Reading a nanobody interface, swap by swap

The target is a Roadblock/LAMTOR2 domain-containing protein from an unclassified Amoebophrya, possibly just one domain of it.

Target sequence: MTDIFTYMDKLVAETDGLRSIAVADRDGVAVLRAPQAANLQMSDLQSEQILTTIFSLTTDQTTKVKLLGNCRSICLMHDDATVLQGNFGPLVITLNAQRQCHIAELTEVLQDLKEVLSQAKEVIAREIDNW

Starting nanobody, numbered sequentially along the chain: QVQLQESGGGLVQAGGSLRLSCTASGRSISDYAMGWFRQAPGKDREFVAAISRSGGSTDNAGSVKGRFTISRDNAKNTVYLQMNSLKPEDTAVYYCAAVPRFGLSFASFYLYWGQGTQVTVSS

Modelled complex:
């Protein structure tokens, strides 16, 4: 797989209710984003960073509950959005969707995206020093 | 994580038919879109046909339209390419490919690849 950007754009276009996907480091700096053509405002970028930070803090704390193992995903149910987040190695994947979007479908999208990203792992690792 | 193995290639006279099979192991192909590609000596890998996860939608390259039919049997974890009215220009190594959820007509979108099977069409 060599065109991850097109695959991600198609995920957003073909998944009803999915608004955006961001793949970021734990500091919230995006490595990949879909749609590629989106006109992002500063407030959009700040929101991505905040959501990534929340994921990092939440998973760090919940992992302290040793009998549960690692926290792999969190779902944020907002008035106007459903946000599903998961890790992918040192990266955080954030799916931002409309309120009515089904969590089950978002979970499947996340799984499929992780599978595709795993084949691009070496390319992504060159773009970040700590893959 | 998905291993693909093509079979059914061989030597055939022009105007003849072959059916290629692609059997998957490791995981069920029911979550994957599947495709067939081919590569003739000295040429780039070329799209032949693609099929959706359920089999409800197919796409064929113009050069094989009406002659080749892609199909799948998810219960057997197998994808087929029925090739009819074969021409010498169909001679190539044929590759099966898979990608989660949906595929396109470009090889770069496919994640898993088989080893290929040779098809030779003599005039």
């Amino acid at each position: 797989m060599t065109d991850i950007f097109t695959y991600m754009d198609k995920l957003v276009a073909e998944t009803d209710g999915l608004r955006s996907i961001a793949v970021a480091d734990r500091d919230g700096v995006a490595v990949l984003r879909a749609p590629q053509a989106a006109n992002l405002q500063m407030s959009d970028l700040q929101s991505e960073q905040i959501l990534t930070t929340i994921f990092s803090l939440t998973t760090d704390q919940t992992t302290k509950v040793k009998l549960l193992g690692n926290c792999r995903s969190i779902c944020l149910m907002h008035d106007d959005a459903t946000v599903l987040q998961g890790n992918f190695g040192p990266l955080v994947i954030t799916l931002n969707a409309q309120r009515q979007c089904h969590i089950a479908e978002l979970t499947e999208v996340l799984q499929d995206l992780k599978e595709v990203l795993s084949q691009a792992k070496e390319v992504i690792a060159r773009e970040i020093d700590n893959w | 994580q998905v291993q693909l193995q093509e079979s059914g290639g061989g030597l055939v006279q022009a105007g003849g038919s072959l059916r290629l099979s692609c059997t998957a192991s490791g995981r069920s192909i029911s979550d994957y879109a599947m495709g067939w590609f081919r590569q003739a000596p000295g040429k780039d890998r070329e799209f032949v046909a693609a099929i959706s996860r359920s089999g409800g939608s197919t796409d064929n390259a113009g050069s094989v339209k009406g002659r080749f039919t892609i199909s799948r049997d998810n219960a057997k974890n197998t994808v087929y390419l029925q090739m009819n009215s074969l021409k010498p220009e169909d001679t190539a190594v044929y590759y099966c490919a898979a990608v989660p959820r949906f595929g396109l007509s470009f090889a770069s979108f496919y994640l898993y690849w088989g080893q290929g099977t040779q098809v030779t069409v003599s005039s």

All structures and effects on binding here are computed predictions, not measurements.

Q: The starting nanobody is our first template. In its CDR3 loop, Ser108 makes a backbone hydrogen bond with target Thr2, and Leu111 rests against target Glu115, Val116 and Gln119. Would S108G with L111M tighten or loosen the predicted grip?

A: Loosen it. The mutant has no reliable pose, so its contacts are unknown. Glycine may make the loop too mobile, or methionine may fit less snugly than branched leucine.

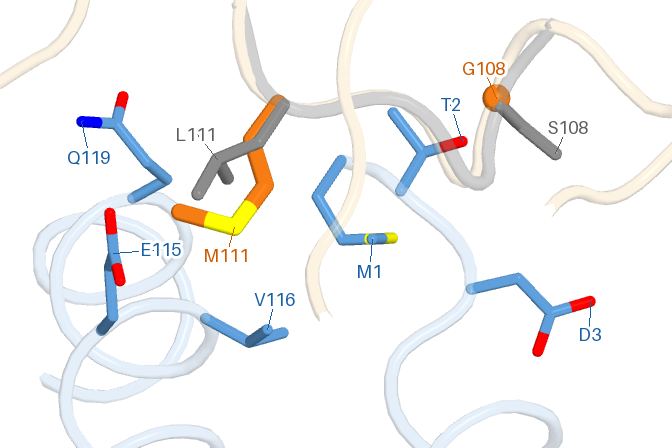
S108G and L111M on the template's pose near target Thr2, Asp3, Glu115, Val116 and Gln119, with old side chains gray, new ones orange and target residues blue. Only one of the repeated predictions is pictured each time, with dashes for its possible hydrogen bonds; the description keeps to bonds found in a majority of the models.

Q: Also in CDR3, Gly103 has no lasting target contact, and Leu104 only grazes target Thr6 and Lys10. Are G103R and L104S together expected to hurt binding?

A: No, they are predicted to help greatly, and this mutant becomes the template. Neither new residue holds a steady contact, so contacts don't explain the gain. Perhaps replacing glycine steadies the loop, or serine suits an exposed spot better than greasy leucine.

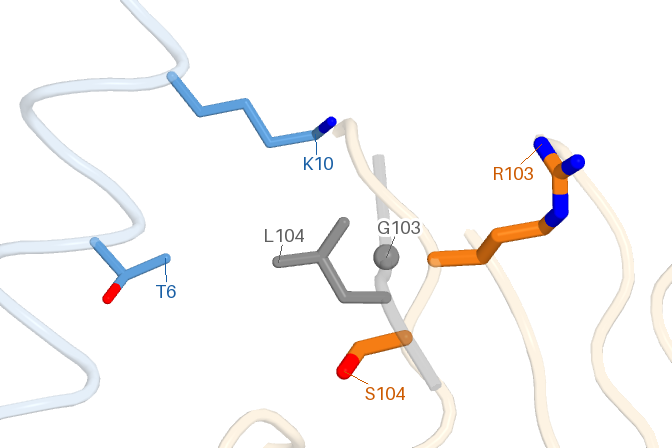
G103R and L104S beside target Thr6 and Lys10.

Q: CDR3's Arg101 touches target Val109 and forms a salt bridge with Asp112. The binder's Phe102 lies against target Tyr7, Lys10, Leu11 and Glu14. Tighter or looser predicted binding after R101M and F102Y?

A: Much looser, with no trustworthy pose. Methionine cannot make the salt bridge, and tyrosine brings a hydroxyl to a partly hydrophobic patch. Either could be responsible.

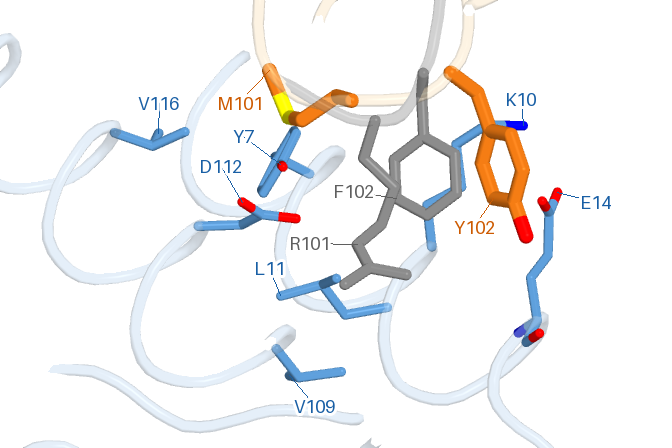
R101M and F102Y on the template's pose, near target Tyr7, Leu11, Val109 and Asp112.

Q: Arg27 in CDR1 pairs with the charge of target Glu115, while Phe109 in CDR3 leans on target Asp3 and Tyr7. In what direction, if any, would R27E with F109G move computed binding?

A: Sharply downward, and the mutant cannot be placed with confidence. Glutamate probably turns attraction to target Glu115 into repulsion, while glycine gives up the ring's whole packing surface.

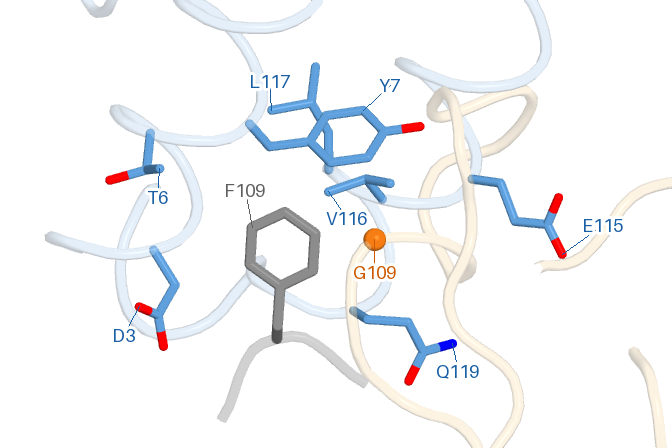
F109G on the template's pose, near target Asp3, Thr6 and Tyr7.

Q: In CDR3, Val99 just brushes target Tyr7, and Ser108 now hydrogen-bonds to target Asp3. Is V99F with S108P predicted to be affinity-enhancing, affinity-reducing or affinity-neutral?

A: Strongly affinity-reducing, and no convincing pose emerges. Proline has neither a hydroxyl nor a backbone NH to donate a hydrogen bond, and phenylalanine may crowd the base of the loop.

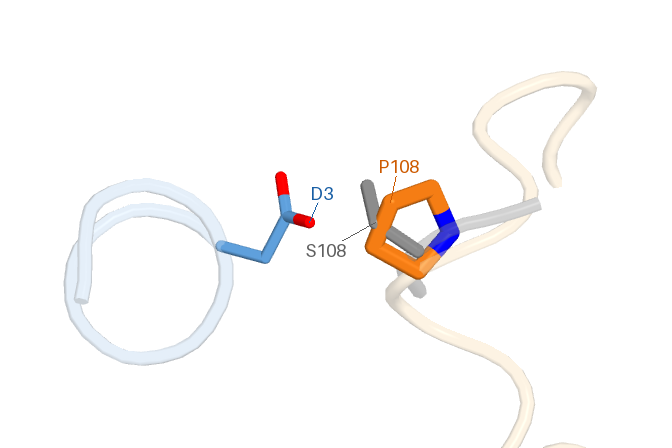
S108P on the template's pose, beside target Asp3.

Q: Return to the binder's Arg101, on target Val109 and Asp112, and its Phe102, on target Tyr7, Lys10, Leu11 and Glu14. Do R101Y and F102Y weaken or strengthen the modelled association?

A: They weaken it greatly, leaving the pose uncertain. Tyrosine, like methionine, lacks arginine's charge. But both mutants also carry F102Y, so we cannot pin the loss on position 101.

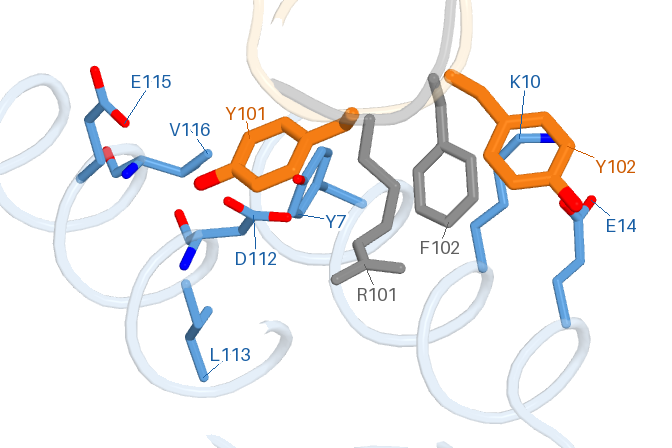
R101Y and F102Y on the template's pose, near target Tyr7, Lys10, Glu14 and Asp112.

Q: Would V99L with F102L tighten or loosen the predicted grip? The binder's Val99 hardly reaches target Tyr7, while its Phe102 covers the patch from target Tyr7 to Glu14.

A: Loosen it. Yet Leu99 now packs against target Tyr7, Leu102 keeps the ring's partners, and the binder's Arg101 gains a salt bridge to target Glu108 and packing on Asp112. These contacts don't explain the drop, though a larger residue at 99 might strain the loop.

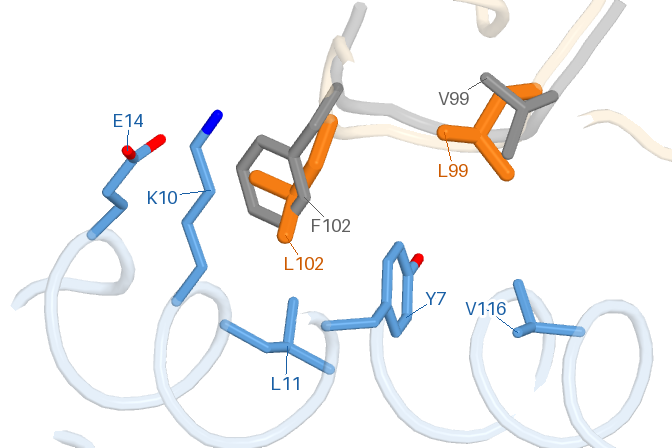
V99L and F102L among target Tyr7, Lys10, Leu11 and Glu14.

Q: Now pair F102L, at that same patch, with F106P, at a CDR3 position that makes no steady target contact. Does this hurt predicted binding?

A: No, it helps, and the mutant becomes the template. Leu102 keeps the same partners, and the binder's Arg101 again gains the bridge to target Glu108 and packing on Asp112. Both F102L mutants show this shift, so the smaller leucine may let its neighbour settle. Pro106 makes no lasting contact but may stiffen the loop. Since the two mutants fare differently, the accompanying swap evidently matters.

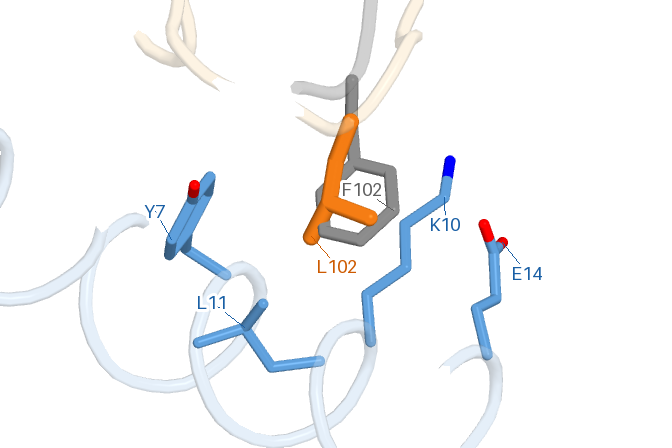
F102L against target Tyr7, Lys10, Leu11 and Glu14.

Q: The binder's Arg101 now bridges target Glu108 and Asp112 and lies along Leu11 and Val109. Its Leu111 still meets target Glu115, Val116 and Gln119. Tighter or looser predicted binding after R101N and L111T?

A: Far looser, with no dependable pose. Asparagine lacks the reach and charge for those acids, and threonine offers less hydrophobic surface than leucine, so two anchors probably suffer at once.

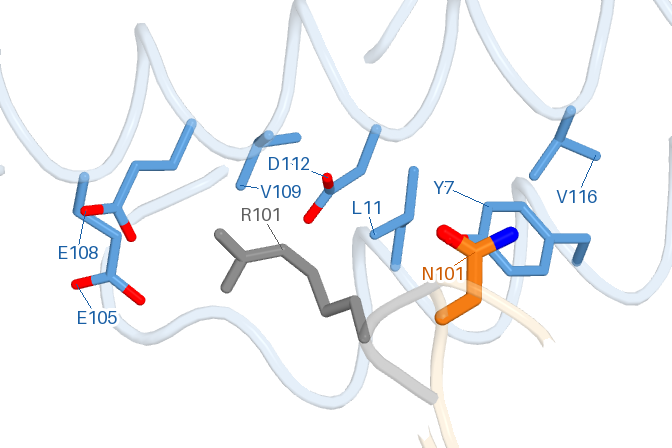
R101N on the template's pose, near target Leu11, Glu108, Val109 and Asp112.

Q: The binder's Leu102 sits on target Tyr7, Lys10, Leu11 and Glu14, and its Ser104 skims target Lys10. Which way, if any, would restoring the original residues, L102F and S104L, move computed binding?

A: Steeply downward. Phe102 keeps the same partners, Leu104 packs against target Lys10, and the binder's Phe109 picks up target Asp3. However, the binder's Arg101 loses its bridge to target Glu108, and the added packing apparently cannot compensate.

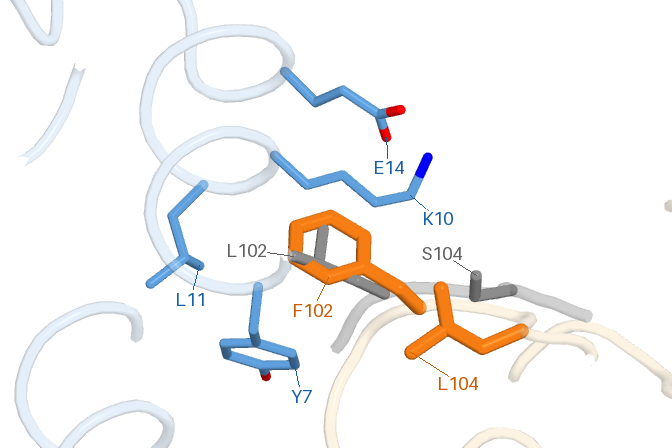
L102F and S104L near target Tyr7, Lys10, Leu11 and Glu14.

Q: In CDR1, Arg27 forms a salt bridge with target Glu115, and Tyr32 packs against and hydrogen-bonds to the same residue. How would you categorise the predicted effect of R27Y with Y32H?

A: Strongly affinity-reducing, without a credible pose. Tyrosine at 27 removes the charge, and the shorter histidine may not reach the carboxylate, so CDR1 could lose its hold on target Glu115.

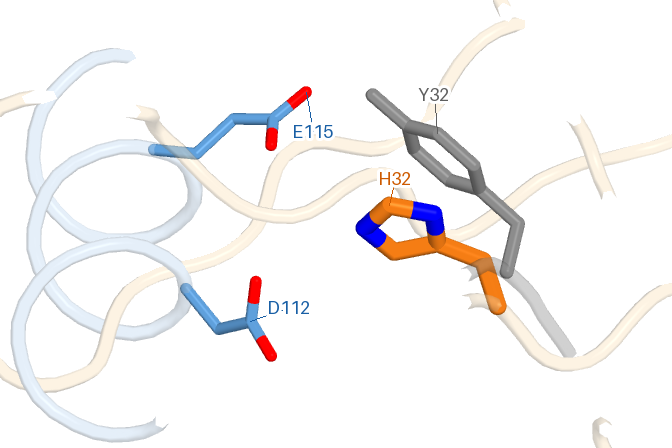
Y32H on the template's pose, near target Asp112 and Glu115.

Q: The binder's Phe109 now rests on target Thr6, Tyr7 and Lys10, and its Leu111 on target Glu115, Val116 and Gln119. Do F109Y and L111F weaken or strengthen the modelled association?

A: They weaken it considerably. Tyr109 loses target Thr6, Phe111 loses target Glu115, and the binder's Leu102 slips off target Tyr7. New packing of binder Ser104 on target Lys10, and binder Tyr112 on target Gln119, does not make up for this. The bulkier residues likely shift the loop out of its seat.

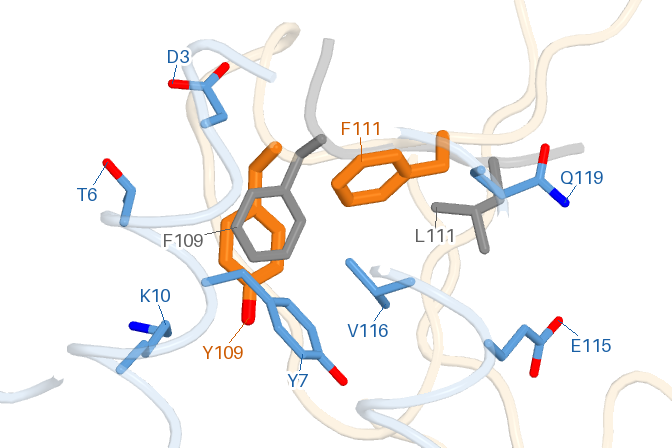
F109Y and L111F near target Thr6, Tyr7, Lys10, Glu115, Val116 and Gln119.

Q: In CDR3, Ser108 now only grazes target Asp3, while Tyr112 hydrogen-bonds to and lies against target Glu115. Would S108N with Y112K tighten or loosen the predicted grip?

A: Loosen it greatly, and the pose becomes unreliable. Lysine looks like a natural partner for glutamate, but its flexible chain may be a poor substitute for a ring holding a hydroxyl in place. Asparagine at 108 could also contribute.

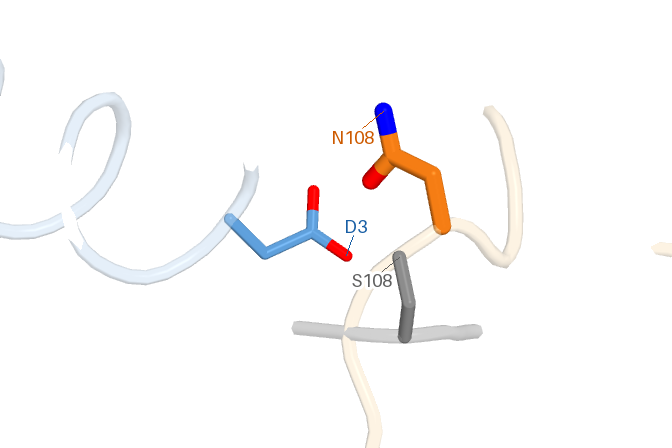
S108N on the template's pose, beside target Asp3.

Q: The binder's Leu102 covers the patch around target Leu11, and its Leu111 the one around target Val116. Do L102F and L111M hurt predicted binding?

A: Yes, it suffers. Both new residues keep their predecessors' partners, so the contacts offer no explanation. The drop is smaller than when L102F came with S104L, hinting that leucine at 104 carries a cost of its own.

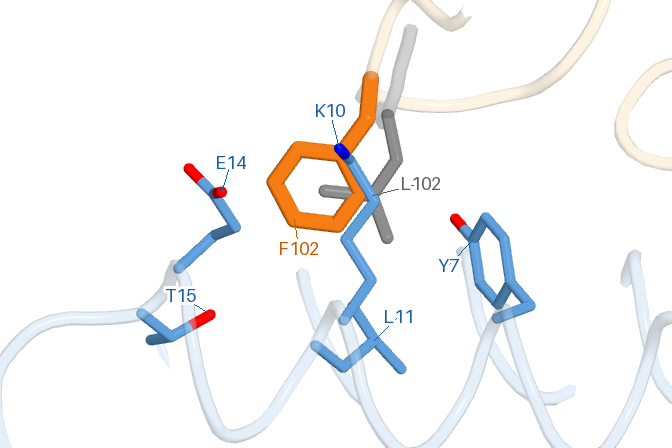
L102F near target Tyr7, Lys10, Leu11, Glu14 and Thr15.

Q: CDR1's Arg27 bridges target Glu115. CDR3's Pro100 makes a backbone hydrogen bond to target Tyr7 and nestles against Asp112, Glu115 and Val116. Tighter or looser predicted binding after R27T and P100K?

A: Looser. Thr27 has no steady contact, though Lys100 keeps proline's contacts and adds salt bridges to target Asp112 and Glu115. The binder's Tyr110 and Leu111 also reach target Met1, and its Tyr112 reaches target Gln119. Losing the CDR1 bridge, or proline's rigidity, may outweigh these gains.

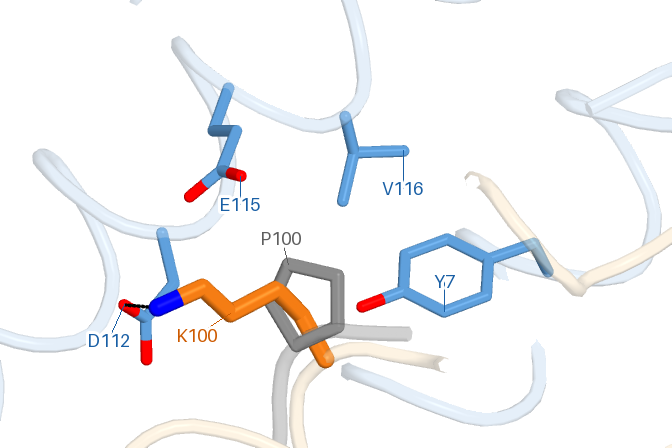
P100K among target Tyr7, Asp112, Glu115 and Val116.

The best design overall carries F102L, G103R, L104S and F106P. It is predicted to bind far better than the start, with a confidently modelled interface in which the binder's Arg103 also makes a backbone hydrogen bond to target Lys10.

Final sequence: QVQLQESGGGLVQAGGSLRLSCTASGRSISDYAMGWFRQAPGKDREFVAAISRSGGSTDNAGSVKGRFTISRDNAKNTVYLQMNSLKPEDTAVYYCAAVPRLRSSPASFYLYWGQGTQVTVSS

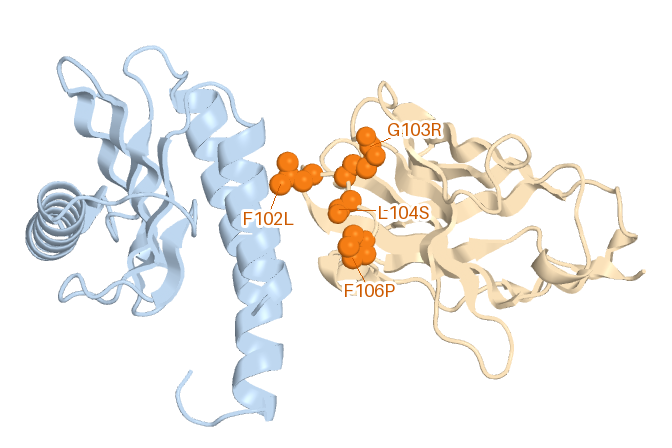
The final complex, with the target pale blue, the binder pale orange and the changed side chains as orange spheres.

What does this target want? Every swap came paired, so single-position preferences are inferences. The predictions favor meeting its acidic helical surface with a long, positive arginine at binder position 101, for target Glu108 and Asp112, and surrounding target Glu115 with the binder's Arg27, Tyr32 and Tyr112.

They also favor well-fitted hydrophobic side chains on the binder: Leu102 and Phe109 around target Tyr7 and Lys10, and Pro100 and Leu111 around target Val116. Supporting these, the preferred loop has compact Val99, Arg103, small polar serines at 104 and 108, and Pro106.

The predictions argue against removing or reversing the charges at binder positions 27 and 101, adding bulk at 99, 102 or 111, and trusting a swap merely because it adds contacts.